The surface our binder covers is a helix and its neighboring strands on an Mth938-like domain-containing protein from Chromatiaceae. It offers a patch of nonpolar side chains, bordered by arginines and glutamates. Every structure here is modeled rather than measured, so each effect on binding is a prediction.

Here is the target, possibly one domain of a larger protein: MKFSEILDPKALRIEAYDADHFRISGQVFAHAVLLLPPAEVQPWRSGPASTITGADLEPLFNARPQVILIGTGANHCMPPPSLMAAATERGIGIEWMRTGAACRTYNLLASEGRRVATGLLLEHD

And here is our starting minibinder: DSSLRDEIREIVREIKELNLDELARSLREMEKDPSFPRFDLEDFVDVAITQARVYFRDRRRRGGSKEVDERFREIIRKLRRIWRRLR

Co-folded model of the target and the binder:
Amino acid sequence: MKFSEILDPKALRIEAYDADHFRISGQVFAHAVLLLPPAEVQPWRSGPASTITGADLEPLFNARPQVILIGTGANHCMPPPSLMAAATERGIGIEWMRTGAACRTYNLLASEGRRVATGLLLEHD
Amino acid sequence: DSSLRDEIREIVREIKELNLDELARSLREMEKDPSFPRFDLEDFVDVAITQARVYFRDRRRRGGSKEVDERFREIIRKLRRIWRRLR
Repeated sequence: MKFSEILDPKALRIEAYDADHFRISGQVFAHAVLLLPPAEVQPWRSGPASTITGADLEPLFNARPQVILIGTGANHCMPPPSLMAAATERGIGIEWMRTGAACRTYNLLASEGRRVATGLLLEHD
Repeated sequence: DSSLRDEIREIVREIKELNLDELARSLREMEKDPSFPRFDLEDFVDVAITQARVYFRDRRRRGGSKEVDERFREIIRKLRRIWRRLR
């Protein structure tokens, strides 16, 4: 059996994004979002990636995903060592990347049936 | 840059040799026809590195071979060289 088979047809799909919004599974969001398995979208947080805290990551950890993706907006952001340590303590992989890259990575991983949790900042923040 | 595109194509061929068709297909589609307004080559390389890491972790859980692990590491090194050239 190939890994490419979709195991959860209800998984979210990020259909588009730009500086001001995301289109996710047919709905539009004009703010930063959490995408939590299996198919939940929530408002996330305000402010640039440099201000992300451990509290901001707790919903992502609580989803017990295989991997967390953090979309940092238009600019690359160095992951804070304390947040990386928190992920290591829980045995959860965490990847930080610009939001466009995170959106594409999310779609690829979710389409393969992987449990992915994602926090996405908008590019203009 | 045509030489950078050639390097990416070679990396995709190496991924196919590791029987990772899903990853290789995804990388080829991103190279040819980006669907999002802000997707440059740096973003492409970030996606490729992240995908390779996820597949590497998954293969290791299933009992990967030392040869395959080394080929994954080489793929990641090549992608990081491309990323540094884009900065």

The binder lays its third helix across this patch. Its Val47, Thr50, Gln51 and Val54 form the middle of the interface, while its Asp43, Arg53 and Asp58 make salt bridges to the target's Arg98, Glu95 and Arg114, respectively. Every replacement is made in the binder, and each variant is compared with the best design so far, the incumbent.

## Variant 1

With serine 26 to tyrosine and aspartate 58 to tyrosine, the binder is predicted to be weaker than the incumbent. Ser26 only grazes the target's Leu108, but Asp58 pairs with its Arg114, and tyrosine has no charge to offer there. That loss is a plausible cause, though the variant has no reliable pose to inspect.

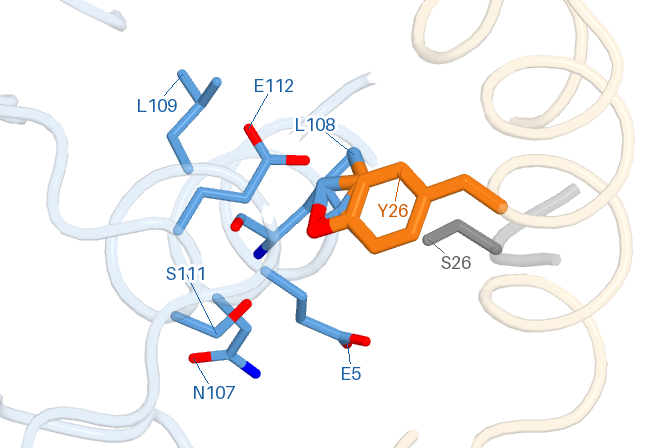
Serine 26 to tyrosine near the target's Leu108, Ser111 and Glu112, with the old side chain gray, the new one orange and target residues blue. The close-ups each come from a single predicted structure, whose polar contacts are dashed; some don't hold up in repeat predictions, and the text doesn't count them.

## Variant 2

The predicted effect of glutamate 22 to tyrosine and arginine 25 to glutamine is neutral. Glu22 brushes the target's Ser111, whereas the tyrosine rests against its Glu112, and position 25 makes no lasting contact either way. Meanwhile the binder's Gln51 loses the target's Leu109, perhaps cancelling any gain. The incumbent stays.

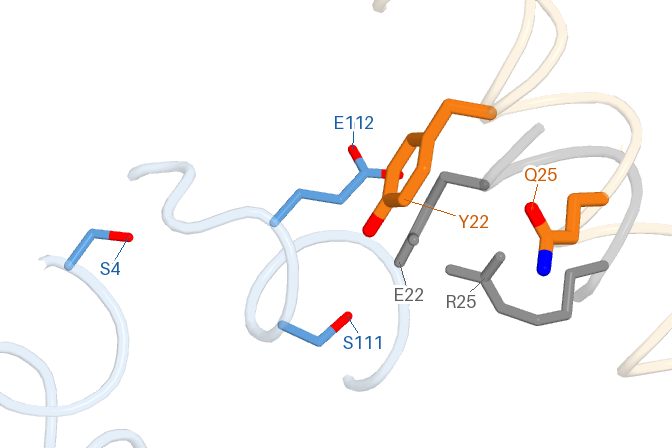
Glutamate 22 to tyrosine and arginine 25 to glutamine, with the target's Ser111 and Glu112.

## Variant 3

We try aspartate 43 to glutamate and arginine 53 to serine; binding drops, according to the model. Asp43 pairs with the target's Arg98 and packs against its Ala101, and glutamate keeps the charge but lengthens the reach. Serine cannot reproduce Arg53's salt bridge to the target's Glu95. With the pose uncertain, either could be responsible.

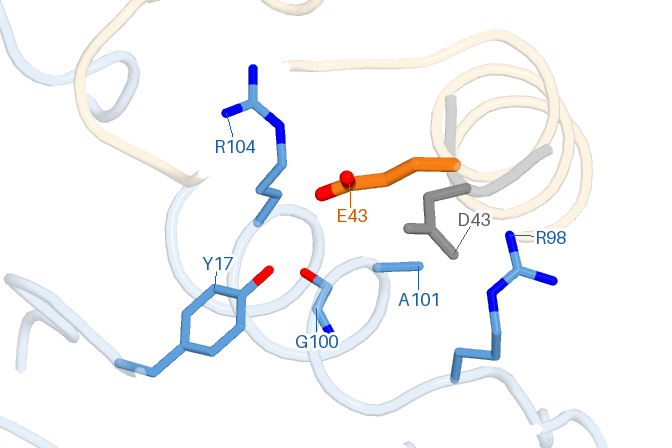
Aspartate 43 to glutamate, with the target's Arg98, Ala101 and Arg104.

## Variant 4

There is reason to expect that serine 35 to valine, proline 37 to methionine, glutamate 42 to aspartate and arginine 53 to isoleucine together weaken binding. No dependable pose emerges. Ser35 and Pro37 have no stable target contacts to lose, so suspicion falls on shortening the acid that meets the target's Arg98 and, again, removing the partner of its Glu95.

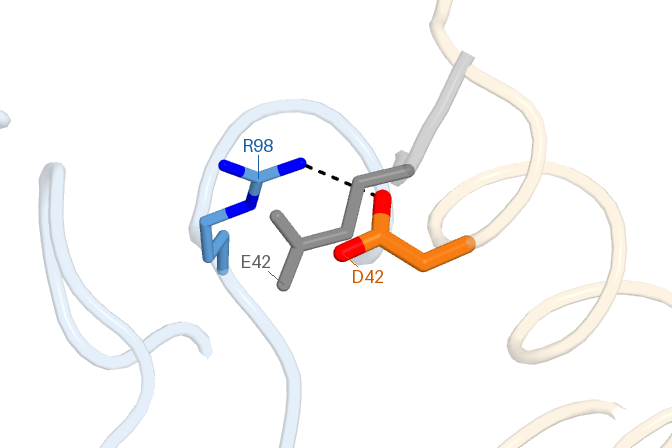
Glutamate 42 to aspartate, with the target's Arg98.

## Variant 5

Here's the takeaway for phenylalanine 39 to tryptophan and glutamate 42 to methionine: predicted binding holds steady. Phe39 lies against the target's Arg104, which the tryptophan scarcely reaches. Met42 trades a salt bridge with the target's Arg98 for packing against it. As the pose shifts, the binder's Asp43 gains a salt bridge to Arg104, and its Gln51 loses the target's Leu108 and Leu109. We keep the incumbent, but position 42 apparently need not be acidic.

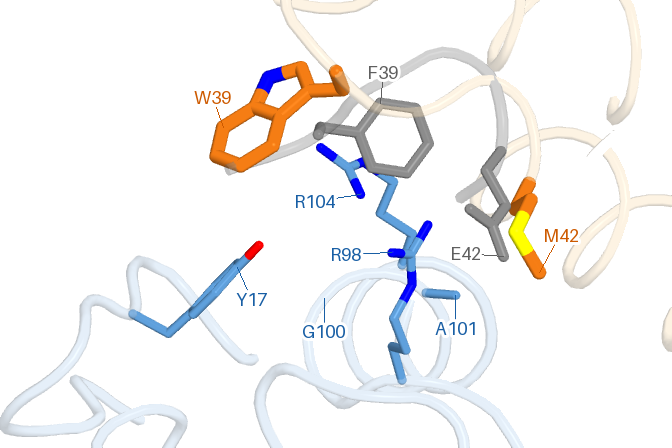
Glutamate 42 to methionine and phenylalanine 39 to tryptophan, with the target's Arg98 and Arg104.

## Variant 6

Proline 34 to leucine with arginine 38 to asparagine is likely a wash. Position 34 stays clear of the target, the pose moves, and Arg38's salt bridge to the target's Glu123 disappears. That pairing seems dispensable, and the incumbent remains.

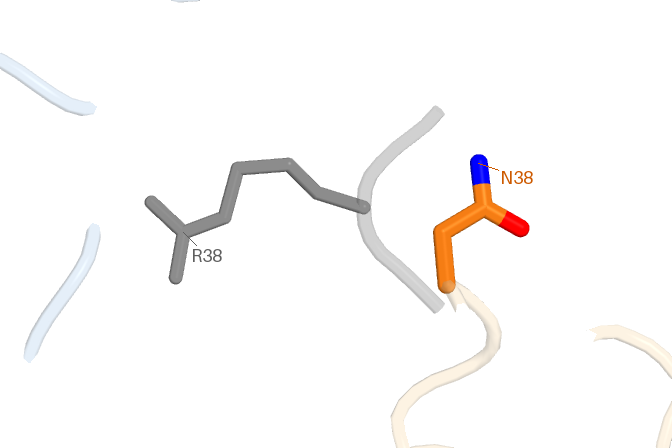
Arginine 38 to asparagine, with the old binder laid onto the new pose and no target residue near enough to draw.

## Variant 7

With glutamate 22 to aspartate, phenylalanine 39 to tyrosine, arginine 57 to glutamine and arginine 62 to histidine, we expect a weaker binder. Of the original residues, only Phe39 packs appreciably, against the target's Arg104; the rest touch lightly or have no persistent contact. The variant cannot be placed with confidence, and the contacts leave the decline unexplained.

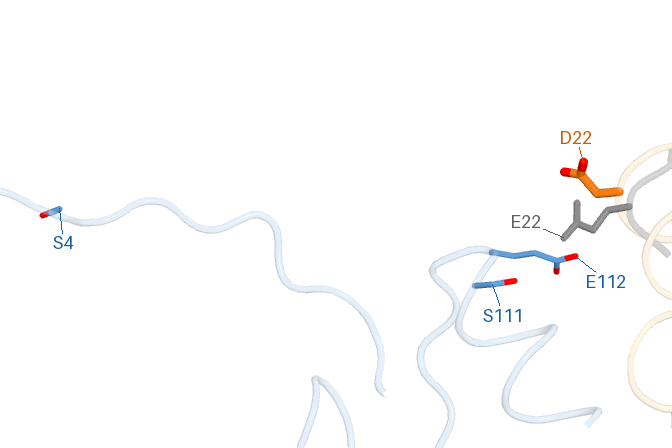
Glutamate 22 to aspartate, with the target's Ser111 and Glu112.

## Variant 8

The computed effect of glutamate 22 to tyrosine, arginine 38 to proline, glutamate 42 to aspartate and aspartate 58 to asparagine is detrimental. The pose is unresolved. Tyr22 was tolerated earlier, which points toward the others: proline can disturb a helix, Asp42 has less reach toward the target's Arg98, and Asn58 offers its Arg114 no charge.

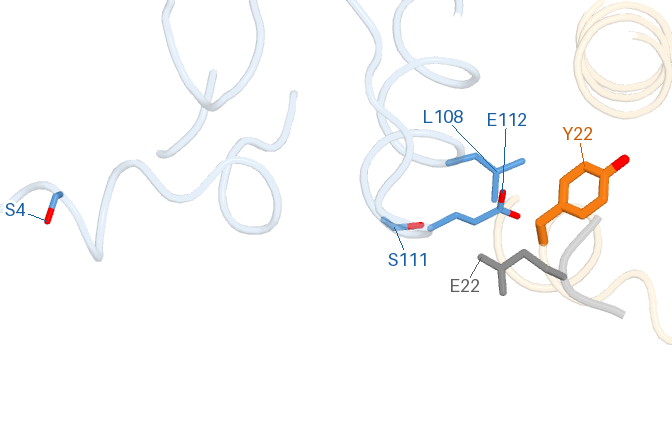
Glutamate 22 to tyrosine, with the target's Leu108, Ser111 and Glu112.

## Variant 9

We try proline 34 to phenylalanine, phenylalanine 39 to valine, glutamate 42 to tryptophan and threonine 50 to valine; modeled binding rises. Val50 keeps threonine's contacts with the target's Glu95, Met97 and Thr105, but swaps a hydroxyl for a methyl, which should be easier to bury. Trp42 gives up the salt bridge and lays its broad ring against the target's His76 and Arg98.

In the shifted pose, Val39 leaves the target's Arg104 and just brushes its Arg98, Phe34 makes no stable contact, and the binder's Gln51 loses the target's Leu109. No single replacement can claim the gain, and all four enter the new incumbent.

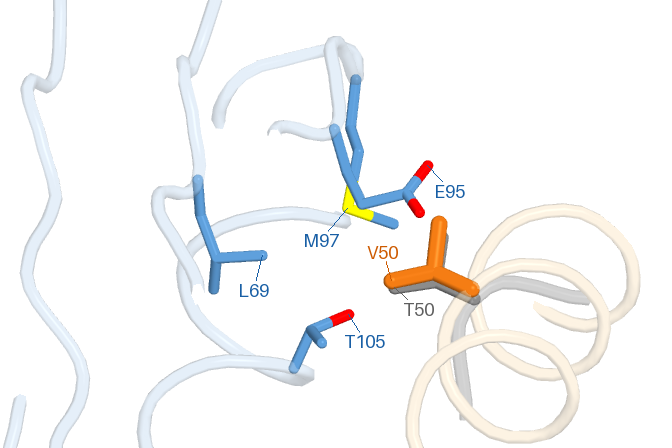
Threonine 50 to valine, with the target's Leu69, Glu95, Met97 and Thr105.

## Variant 10

We can expect aspartate 43 to tyrosine, tyrosine 55 to phenylalanine, arginine 57 to glutamate and aspartate 58 to valine to make binding much weaker. They remove the acids facing the target's Arg98 and Arg114, along with the hydroxyl that bonds to its Glu112. Stripping away so much polar pairing may be why no convincing pose is found.

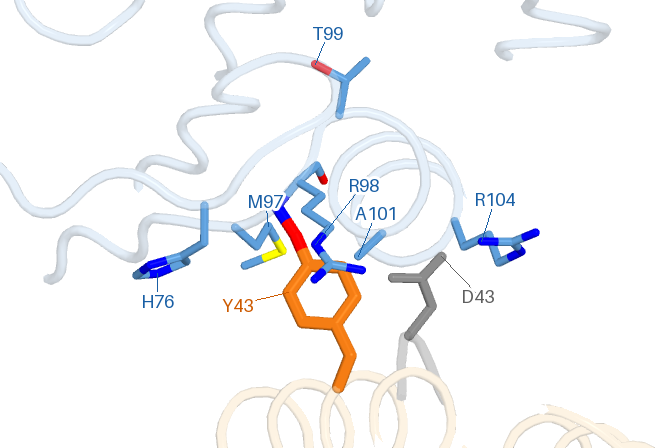
Aspartate 43 to tyrosine, with the target's Arg98, Ala101 and Arg104.

## Variant 11

The takeaway for tryptophan 42 to phenylalanine, arginine 53 to phenylalanine, valine 54 to alanine and aspartate 58 to serine: predicted binding deteriorates sharply. The partners of the target's Glu95 and Arg114 lose their charges. Smaller side chains probably also leave gaps, where Trp42 meets the target's His76 and Val54 meets its Leu109, though we have no trustworthy pose to check.

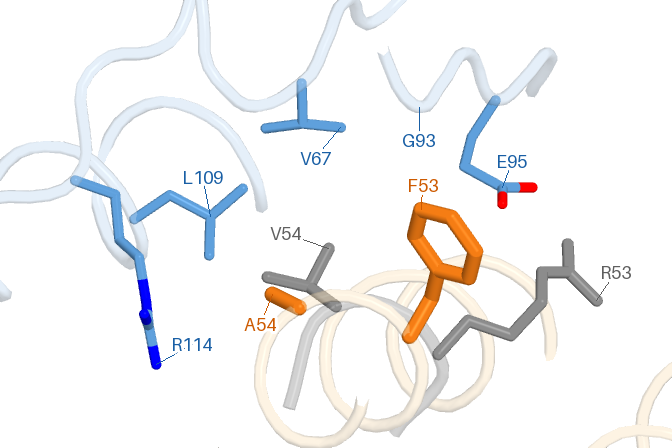
Valine 54 to alanine and arginine 53 to phenylalanine, with the target's Glu95, Leu109 and Arg114.

## Variant 12

Serine 26 to aspartate, aspartate 43 to alanine, arginine 53 to alanine and arginine 61 to leucine are likely a major setback. The model settles on no clear pose. Ser26 and Arg61 only skim the target, so the likelier cause is the alanines, which cannot pair with its Arg98 and Glu95.

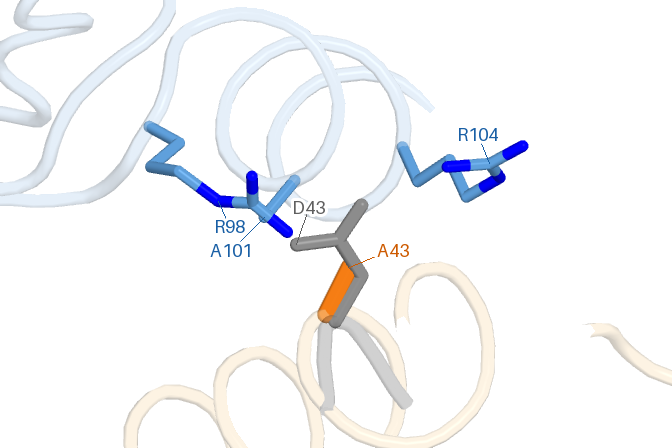
Aspartate 43 to alanine, laid onto the earlier design's pose, with the target's Arg98, Ala101 and Arg104.

## Variant 13

With serine 26 to tryptophan, valine 50 to aspartate, valine 54 to aspartate and arginine 57 to glutamine, the binder is predicted to be far weaker. The valines cover nonpolar ground, including the target's Met97 and Leu109. Aspartates there would be costly to strip of water, and Asp50 would face the target's acidic Glu95. This is inference, since the variant's placement is unreliable.

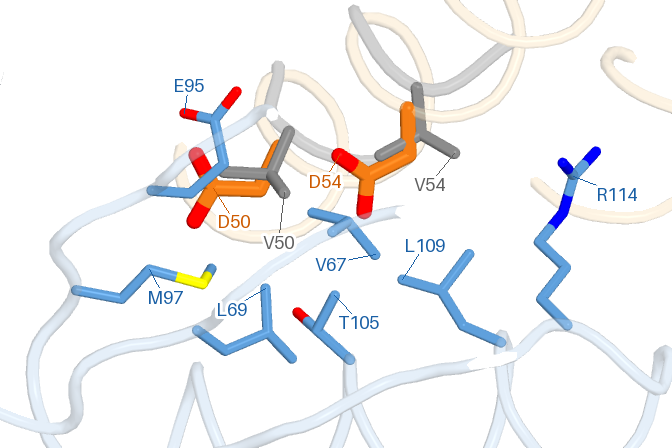
Valine 50 to aspartate and valine 54 to aspartate, laid onto the earlier design's pose, with the target's Glu95, Met97, Leu109 and Arg114.

## Variant 14

The modeled effect of glutamate 22 to arginine and valine 47 to isoleucine is favorable. Glu22 sits close to the target's Glu112, like charge against like, and arginine presumably relieves that repulsion while making only light contact. Ile47, one carbon larger, keeps the target's Ala101 and also reaches its Arg104. The binder's Phe36 gains packing with the target's Ile14 and Arg104, plus a backbone hydrogen bond to the latter. Either replacement may be helping, and we carry both forward.

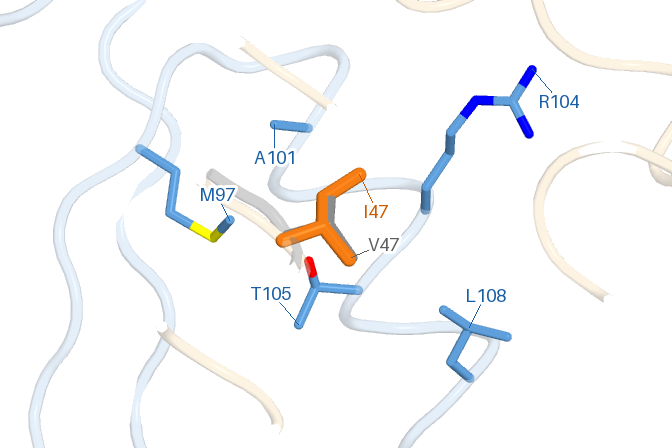
Valine 47 to isoleucine, with the target's Ala101, Arg104 and Thr105.

## Variant 15

We try leucine 20 to phenylalanine, glutamine 51 to phenylalanine, glutamate 70 to arginine and arginine 87 to glutamine; binding rises in the prediction. Only position 51 contacts the target consistently. Glutamine packs against its Leu108, while phenylalanine covers both Leu108 and Glu112, plausibly a better match for a leucine surface, though the replacement is never tested alone.

The binder's Arg22 and Val54 also gain the target's Ser111 and Val67, respectively. Against that, the binder's Phe36 loses its recent contacts, and its Arg62 approaches the target's like-charged Arg114. This variant becomes the incumbent.

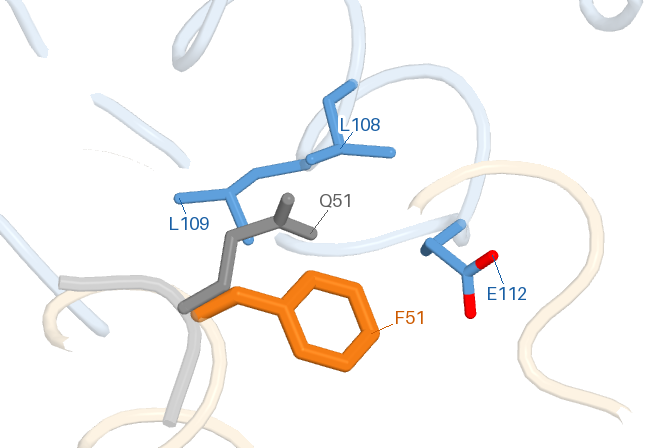
Glutamine 51 to phenylalanine, with the target's Leu108, Leu109 and Glu112.

## Variant 16

There is reason to expect that arginine 22 to asparagine, leucine 23 to aspartate, arginine 25 to tyrosine and arginine 57 to lysine make binding far weaker. In the incumbent, Arg22 now forms a salt bridge with the target's Glu112, and Leu23 packs against its Leu108. Their replacements both lose contact, while position 25 remains uninvolved.

The pose shifts, and position 57's hydrogen bond moves from the backbone of the target's Gln66 to that of its Gly91. New contacts, including one between the binder's Asp40 and the target's Arg98, apparently cannot make up for loosening the binder's second helix from the target.

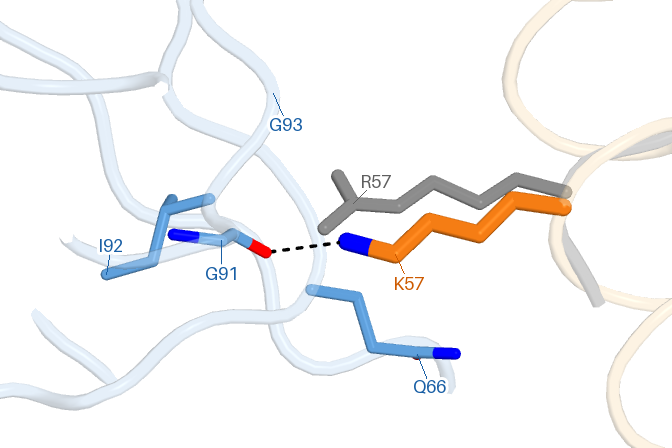
Arginine 57 to lysine, with the target's Gln66 and Gly91.

## Variant 17

Here's the takeaway for aspartate 33 to methionine and arginine 38 to glutamate: computed binding deteriorates greatly. Met33 reaches the target's Leu108, a contact aspartate lacks, and position 38 has no lasting contact before or after. But the binder's second helix rearranges its contacts. Its Ser26 now hydrogen-bonds to the target's Glu112, its Arg22 loses the salt bridge there, and its Met30 moves from the target's Arg104 to Leu108. Those exchanges may contribute, without clearly explaining so large a fall.

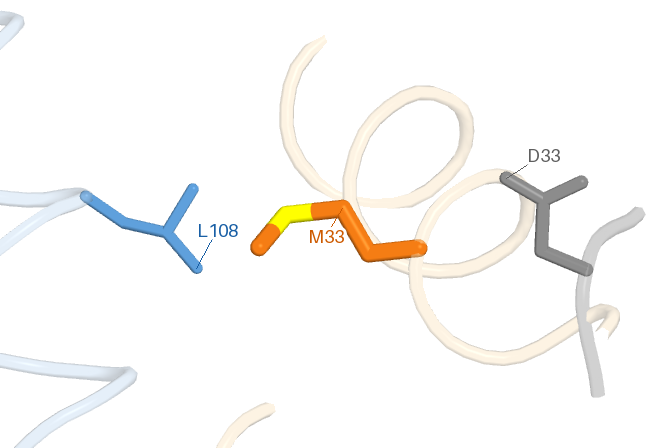
Aspartate 33 to methionine, with the old binder laid onto the new pose and the target's Leu108.

## What this target wants

The best design is variant 15, which includes the replacements from variants 9 and 14. Its modeled interface is confident, and it is predicted to bind far better than the start.

Its sequence is: DSSLRDEIREIVREIKELNFDRLARSLREMEKDFSFPRVDLWDFVDIAIVFARVYFRDRRRRGGSKEVDRRFREIIRKLRRIWRRLQ

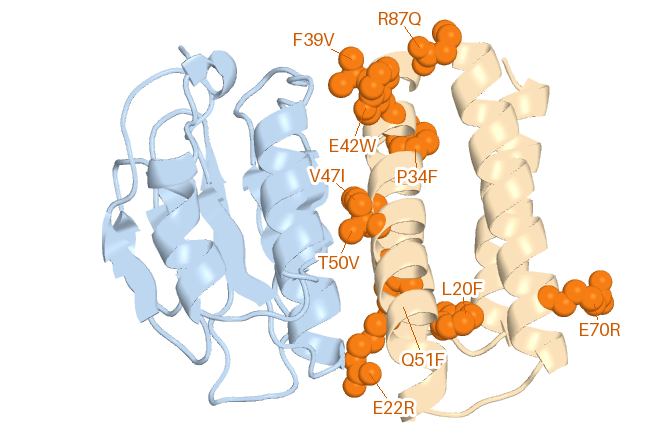
The final complex, with the target pale blue, the binder pale orange and side chains that differ from the start as orange spheres.

The predictions favor a nonpolar center on the binder's third helix: isoleucine at 47 against the target's Ala101 and Arg104, valines at 50 and 54 over its Met97 and Leu109, and phenylalanine at 51 on its Leu108. Alongside, the binder's Trp42 meets the target's His76, and its Leu23 and Met30 add packing from the second helix.

Around that center, they favor complementary charges: the binder's Asp43 for the target's Arg98, Arg53 for Glu95, Asp58 for Arg114, and Arg22 for Glu112. The binder's Arg57 adds a hydrogen bond to the backbone of the target's Gln66.

They argue against putting acids in the center, removing those charge partners, or adding contacts that unseat the second helix. Because replacements always come in groups, the support is stronger for this overall pattern than for any one residue.